# A nanobody against a Microbacterium DUF222 domain-containing protein

Target sequence: MTTIDQRCADILAPATELLAATVSAGFNQTGIPSALEAARELRAVLAQGTDGISSDTYLDWHATADDMLESMIRELEQGDPVAARKILTDPRLGLHKLTIACAGMPGW

Starting nanobody (VHH): QVQLVESGGGSVQAGGSLRLSCVASGDTSSIGAMGWFRQAPGKEREGVAALNTLNGRTYYADSVKGRFTVSLDNAKNTVYLQMNSLKPEDTALYYCAAMPVAIGNLLTEGYYDYWGQGTQVTVSA

## The site

The target was a DUF222 domain-containing protein from Microbacterium, or possibly one domain of it. The starting binder met a mostly helical surface, chiefly through CDR3, which lay against target residues including L19, R85, T89, L95 and H96. From CDR1, binder S30 rested on target P91, and from CDR2, binder L54 touched target I100.

All structures and binding outcomes here were predicted by computation, and none was measured experimentally. Residues are numbered sequentially along each chain, without an antibody numbering scheme. Each trial made a replacement in the running best, initially the starting design, and was judged against it.

## CDR3 and the target helices

Trial 1 made D113→E, lengthening a binder aspartate that formed a salt bridge with target R85. Our calculations indicated that this was neutral toward complex formation, and it was not kept. The glutamate preserved the bridge and lay against target V23 and R85, but backbone hydrogen bonds from binder P100 and Y111 were lost, so gains and losses may have cancelled.

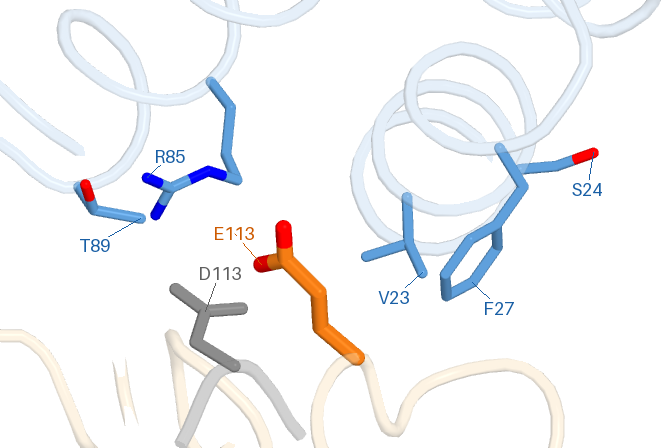
D113→E near target V23, R85 and T89, with the old side chain gray, the new one orange and target residues blue. These views use one predicted model apiece and draw its polar contacts as dashes; the text counts only contacts that most of the models share.

Trial 2, I103→Y, put an aromatic ring where the binder's isoleucine nestled among target L12, A15, T99 and W108. In this model, the replacement appeared to leave the nanobody worse at binding. The variant could not be placed reliably, but tyrosine may have been too bulky for this largely nonpolar patch.

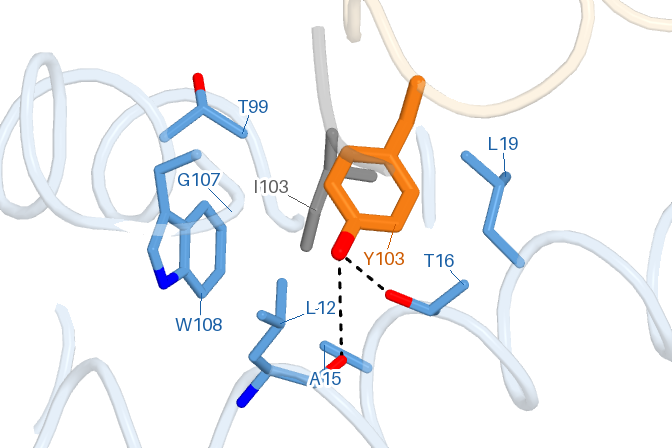
I103→Y among target L12, A15, L19, T99 and W108.

Trial 3, I103→N, offered the same patch a small polar amide in place of isoleucine. The predicted consequence was far poorer binding. No dependable pose emerged. Burying an amide without hydrogen-bond partners is costly, and together with tyrosine, the result suggested a preference for a medium-sized aliphatic side chain.

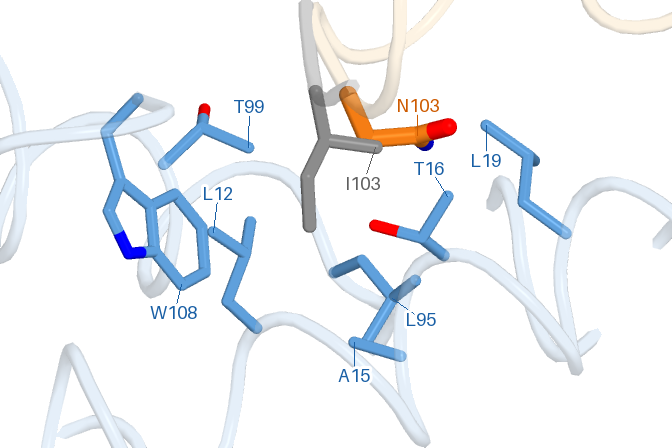
I103→N laid onto the earlier design's pose, with target L12, A15, T99 and W108.

Trial 4, Y111→R, replaced a binder tyrosine that covered target T16, L19 and A20 and hydrogen-bonded through its backbone to target R85. Afterwards, the computed affinity was about the same, and tyrosine stayed. Arginine held on to L19 and the backbone bond, its long stem perhaps standing in for part of the ring.

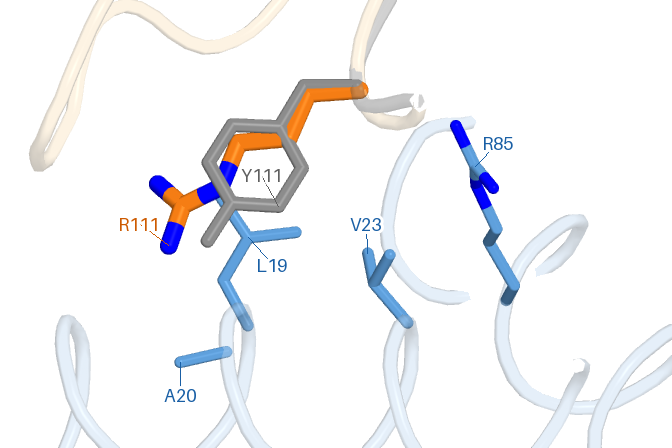
Y111→R with target L19, A20, V23 and R85, the old binder laid onto the new pose.

Trial 5, V101→W, enlarged a binder valine that sat against target L19 and L95. The calculations indicated that this disfavored complex formation. The variant's placement was uncertain, though a plausible reading is that an indole could not fit where the compact valine met the leucines.

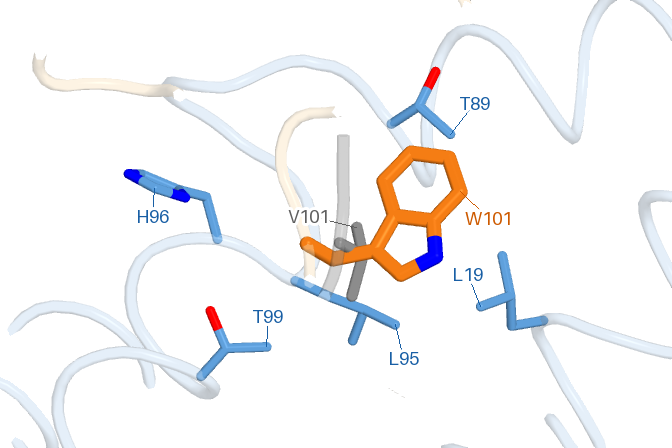
V101→W beside target L19, T89, L95 and H96.

Trial 6, D113→G, removed the binder side chain that paired with target R85. The modelled nanobody appeared to bind less well. There was no trustworthy pose to inspect; the missing charge and a more flexible backbone could both have contributed.

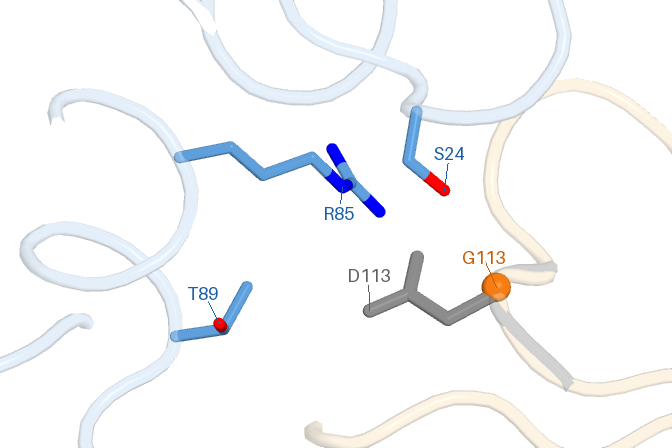
D113→G laid onto the earlier design's pose, near target S24, R85 and T89.

Trial 7, D113→P, exchanged the same salt-bridging aspartate for a rigid ring. Predicted binding worsened, and the complex was again poorly defined. Since glycine and proline have opposite effects on flexibility, their shared inability to pair with target R85 was the simpler explanation.

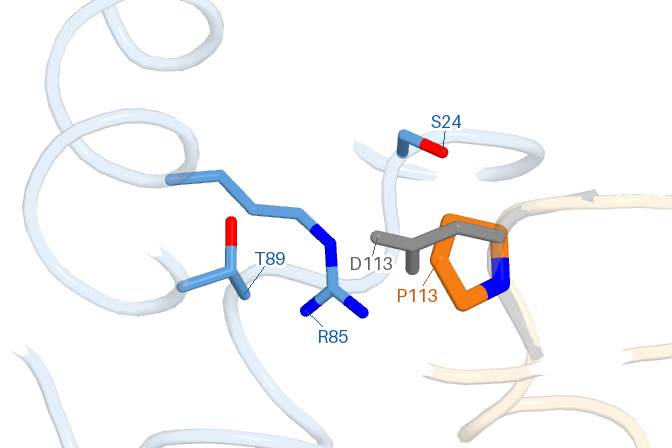
D113→P laid onto the earlier design's pose, near target S24, R85 and T89.

Trial 8, G110→R, added a long, charged side chain where the binder's glycine only grazed target V23. The expected affinity was essentially unchanged, so the starting design remained the running best. Arginine formed a salt bridge with target E17, which may have repaid no more than the cost of ordering and desolvating it.

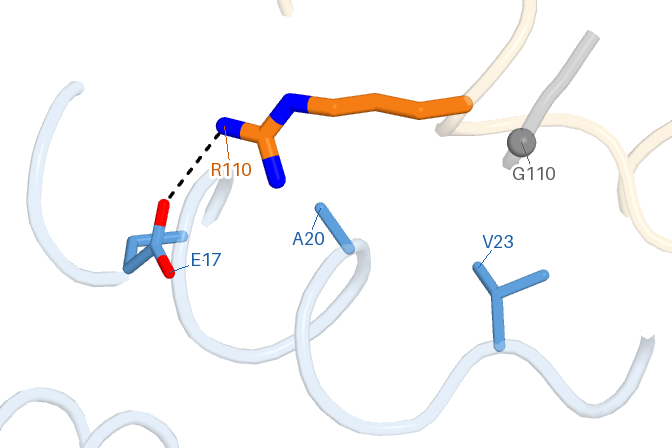
G110→R with target E17, A20 and V23.

## CDR3 near target T99 and R85

Trial 9, A102→S, added a hydroxyl to a binder alanine in faint contact with target T99. Our calculations indicated that this strongly favored complex formation, and the variant became the running best. Serine itself still only brushed T99, while neighboring binder I103 gained contact with target L19. The contacts hardly explained so large an effect; the hydroxyl may have helped settle the loop.

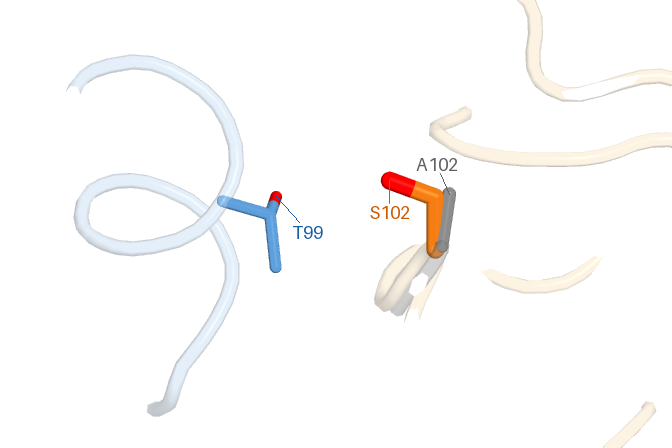
A102→S beside target T99.

Trial 10 repeated D113→E at the salt bridge to target R85, now in a binder carrying S102. In the model, this left the nanobody far worse at binding. The bridge survived and binder G104 gained a backbone hydrogen bond with target G107, but binder L54 lost contact with target T99, and binder N55 and P100 lost hydrogen bonds to target W108 and H96, respectively. The extra length may have shifted the binder in a way that the starting design tolerated and this one did not.

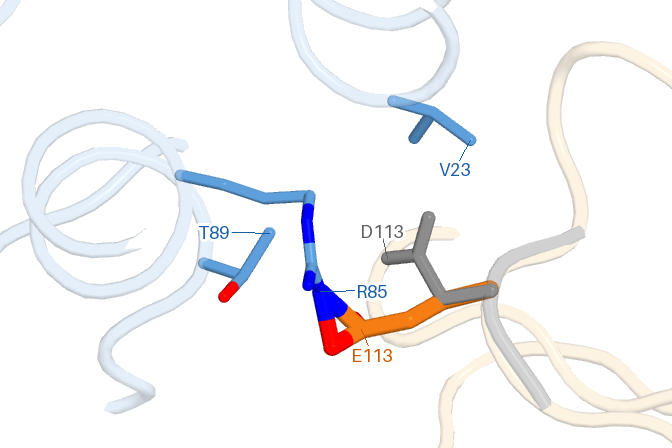
D113→E with target V23, R85 and T89, the old binder laid onto the new pose.

Trial 11, S102→V, put a branched, nonpolar residue in place of the binder serine that skimmed target T99. Predicted binding fell sharply. Valine made only glancing contact with target T99 and W108. Despite some new contacts elsewhere, binder I103 left target L12 and L19, and binder N55 lost its bond to W108, suggesting that the loop had been displaced.

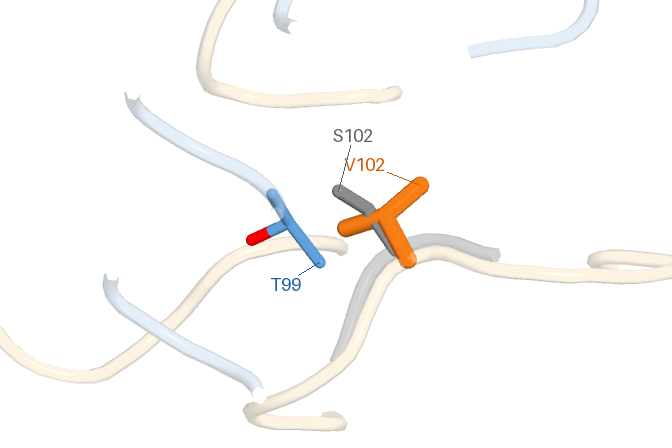
S102→V beside target T99.

Trial 12, S102→T, kept the hydroxyl at that lightly touching position and added a methyl group. The computed affinity was lower, and serine stayed. Threonine remained at the fringe of target T99, and binder D113 gained a hydrogen bond to target T89, neither of which explained the decline. Taken together, the variants suggested that position 102 benefited from a hydroxyl and suffered from branching.

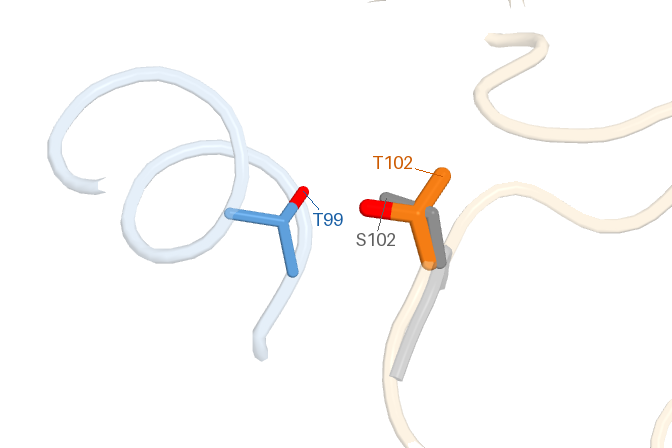
S102→T beside target T99.

## CDR3 near target H96 and L19

Trial 13, P100→L, replaced a binder proline that leaned on target T89 and made a backbone hydrogen bond to target H96. The calculations indicated a neutral effect on complex formation, and leucine was not adopted. It reproduced both interactions while nearby CDR3 contacts rearranged, so the proline ring itself seemed dispensable.

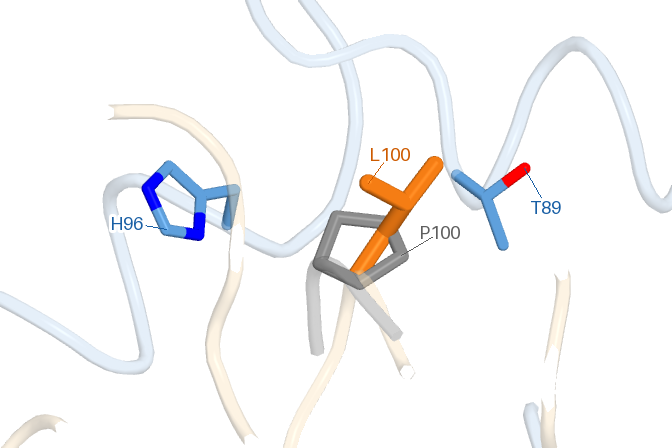
P100→L with target T89 and H96.

Trial 14, Y111→I, removed the binder ring that, in the running best, spanned target L19, A20 and V23. The modelled nanobody appeared much worse at binding. Isoleucine touched L19 and bonded through its backbone to target R85, while binder V101 lost target T89 and binder I103 lost L19. Arginine had been tolerated with the same direct contacts, albeit in the starting design, so the shorter, branched shape may have disturbed the surrounding loop.

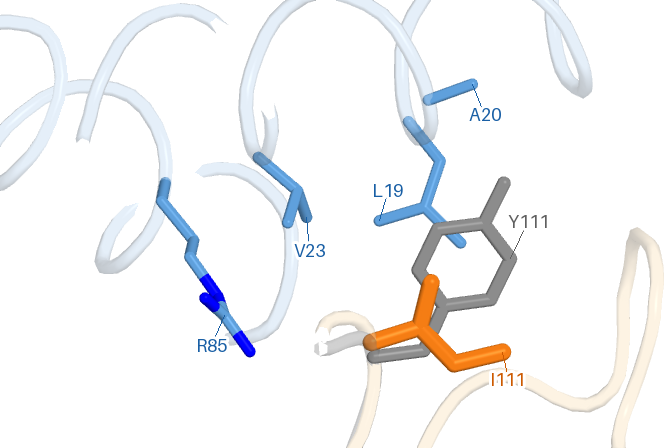
Y111→I with target L19, A20, V23 and R85.

Trial 15, P100→V, returned to the binder proline beside target T89 and H96. Predicted binding improved, and V100 joined S102 in the running best. Valine kept the backbone bond to H96 and settled against target P91 and H96 instead of T89. This fit, which leucine had not shown, probably outweighed the contacts lost between binder I103 and target L12 and between binder Y111 and target L19.

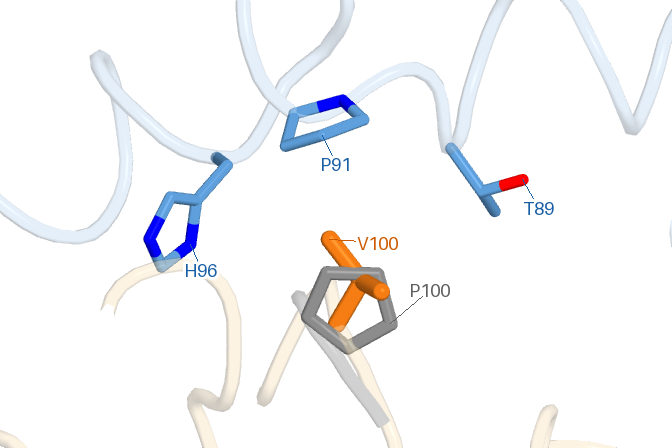
P100→V with target T89, P91 and H96.

## CDR2 and the C-terminal stretch of the target

Trial 16, R57→P, replaced a binder arginine that hydrogen-bonded to the backbone of target W108. Afterwards, the expected affinity was lower. Proline made no lasting contact with the target. It cannot donate a hydrogen bond, which likely mattered, and it may also have strained CDR2.

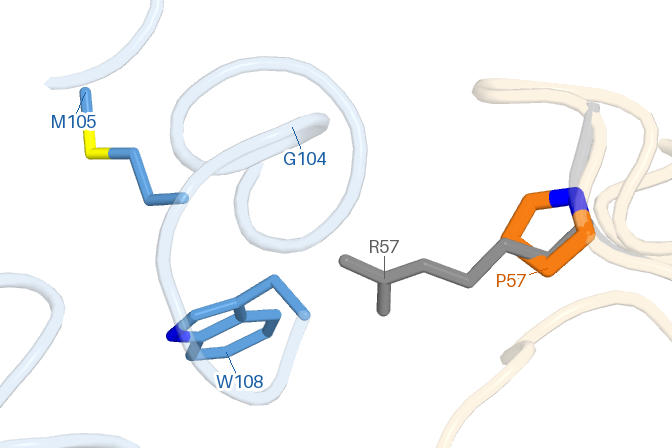
R57→P near target G104, M105 and W108.

Trial 17, L54→F, enlarged a binder leucine lying against target T99 and I100. Our calculations indicated that this disfavored complex formation. Phenylalanine kept I100 but traded T99 for target H96. Binder S30 gained a backbone bond to H96, whereas binder I103 lost target A15 and binder Y111 lost its bond to target R85. The ring may have tilted the nanobody at the expense of CDR3.

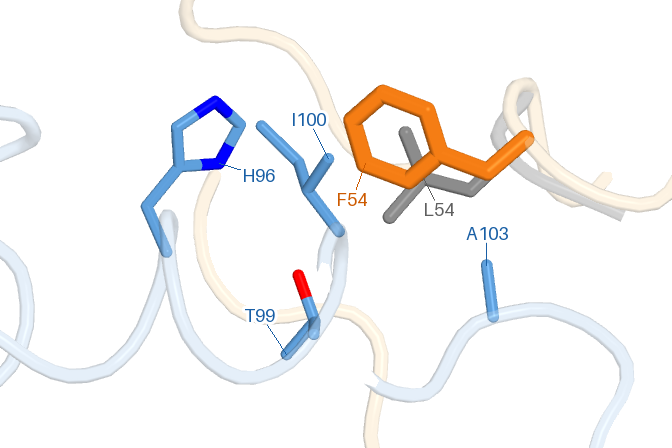
L54→F with target H96, T99, I100 and A103.

## CDR3 along target R85 to H96

Trial 18, D113→Y, swapped the binder's charged partner for target R85 for an aromatic residue. In this model, the nanobody appeared to bind far more weakly. Tyrosine lay against target F27 and R85 without a salt bridge. Although some contacts formed elsewhere, binder L54 came away from target T99 and I100, and binder S29 lost its backbone bond to target H96. The new packing apparently could not make up for these losses.

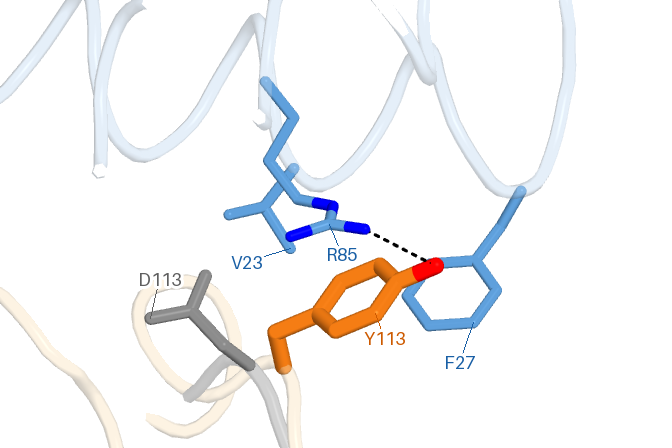
D113→Y with target V23, F27 and R85, the old binder laid onto the new pose.

Trial 19, V100→Q, put a longer, polar side chain where the binder's valine met target P91 and H96. The predicted consequence was a large loss of binding. Glutamine retained the backbone bond to H96 but none of the packing, and binder S29 lost its own bond to H96. This suggested that the nonpolar fit mattered in addition to the backbone interaction.

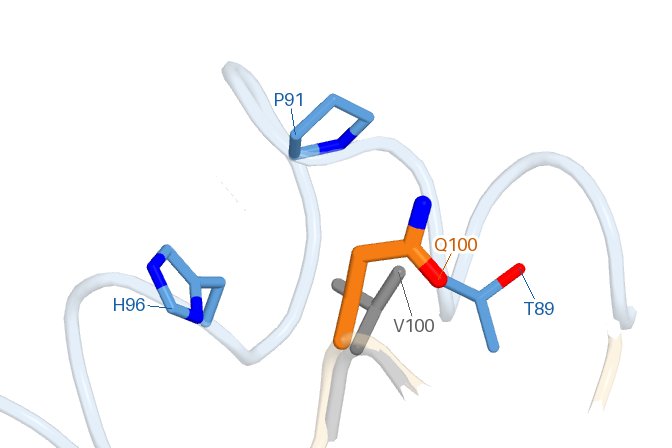
V100→Q with target T89, P91 and H96.

## The whole interface

The best design overall came from trial 15 and carried A102→S/P100→V. It was predicted to bind far better than the starting nanobody, and its interface was modelled with confidence.

Final sequence: QVQLVESGGGSVQAGGSLRLSCVASGDTSSIGAMGWFRQAPGKEREGVAALNTLNGRTYYADSVKGRFTVSLDNAKNTVYLQMNSLKPEDTALYYCAAMVVSIGNLLTEGYYDYWGQGTQVTVSA

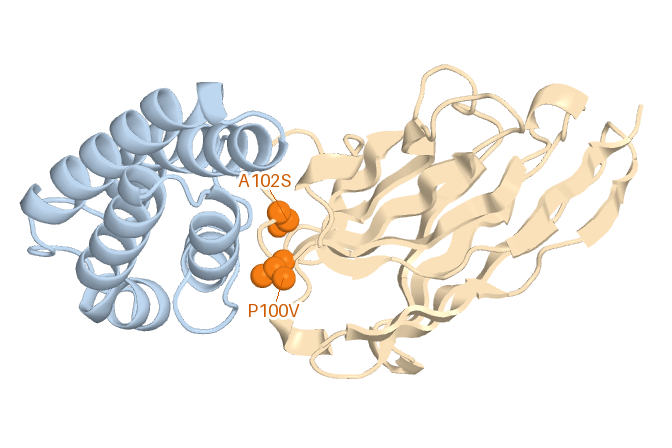
The final complex, with the target pale blue, the binder pale orange and the side chains from A102→S/P100→V as orange spheres.

The predictions favored a binder whose CDR3 presented modestly sized aliphatic side chains: V100 against target P91 and H96, V101 against target L19, T89 and L95, and I103 against target A15, T16, L19 and W108. Between them, binder position 102 did best as a small, unbranched serine, although it scarcely met the target. Binder Y111 covered target A20 and V23, and binder D113 supplied a short acidic partner for target R85, which also bonded to the backbone of binder G110 and Y111.

Around that core, the predictions favored keeping binder L54 on target T99 and I100, and binder R57 bonded to the backbone of target W108. Binder S29, S30 and N55 also made contacts but were never varied.

The replacements to avoid, by these predictions, were larger aromatics at binder positions 54, 101 and 103, polar amides at 100 and 103, β-branched residues at 102 and 111, proline at 57, and any of the tested departures from aspartate at 113. A new contact alone was a poor guide to predicted binding, since it often came with losses elsewhere in the interface.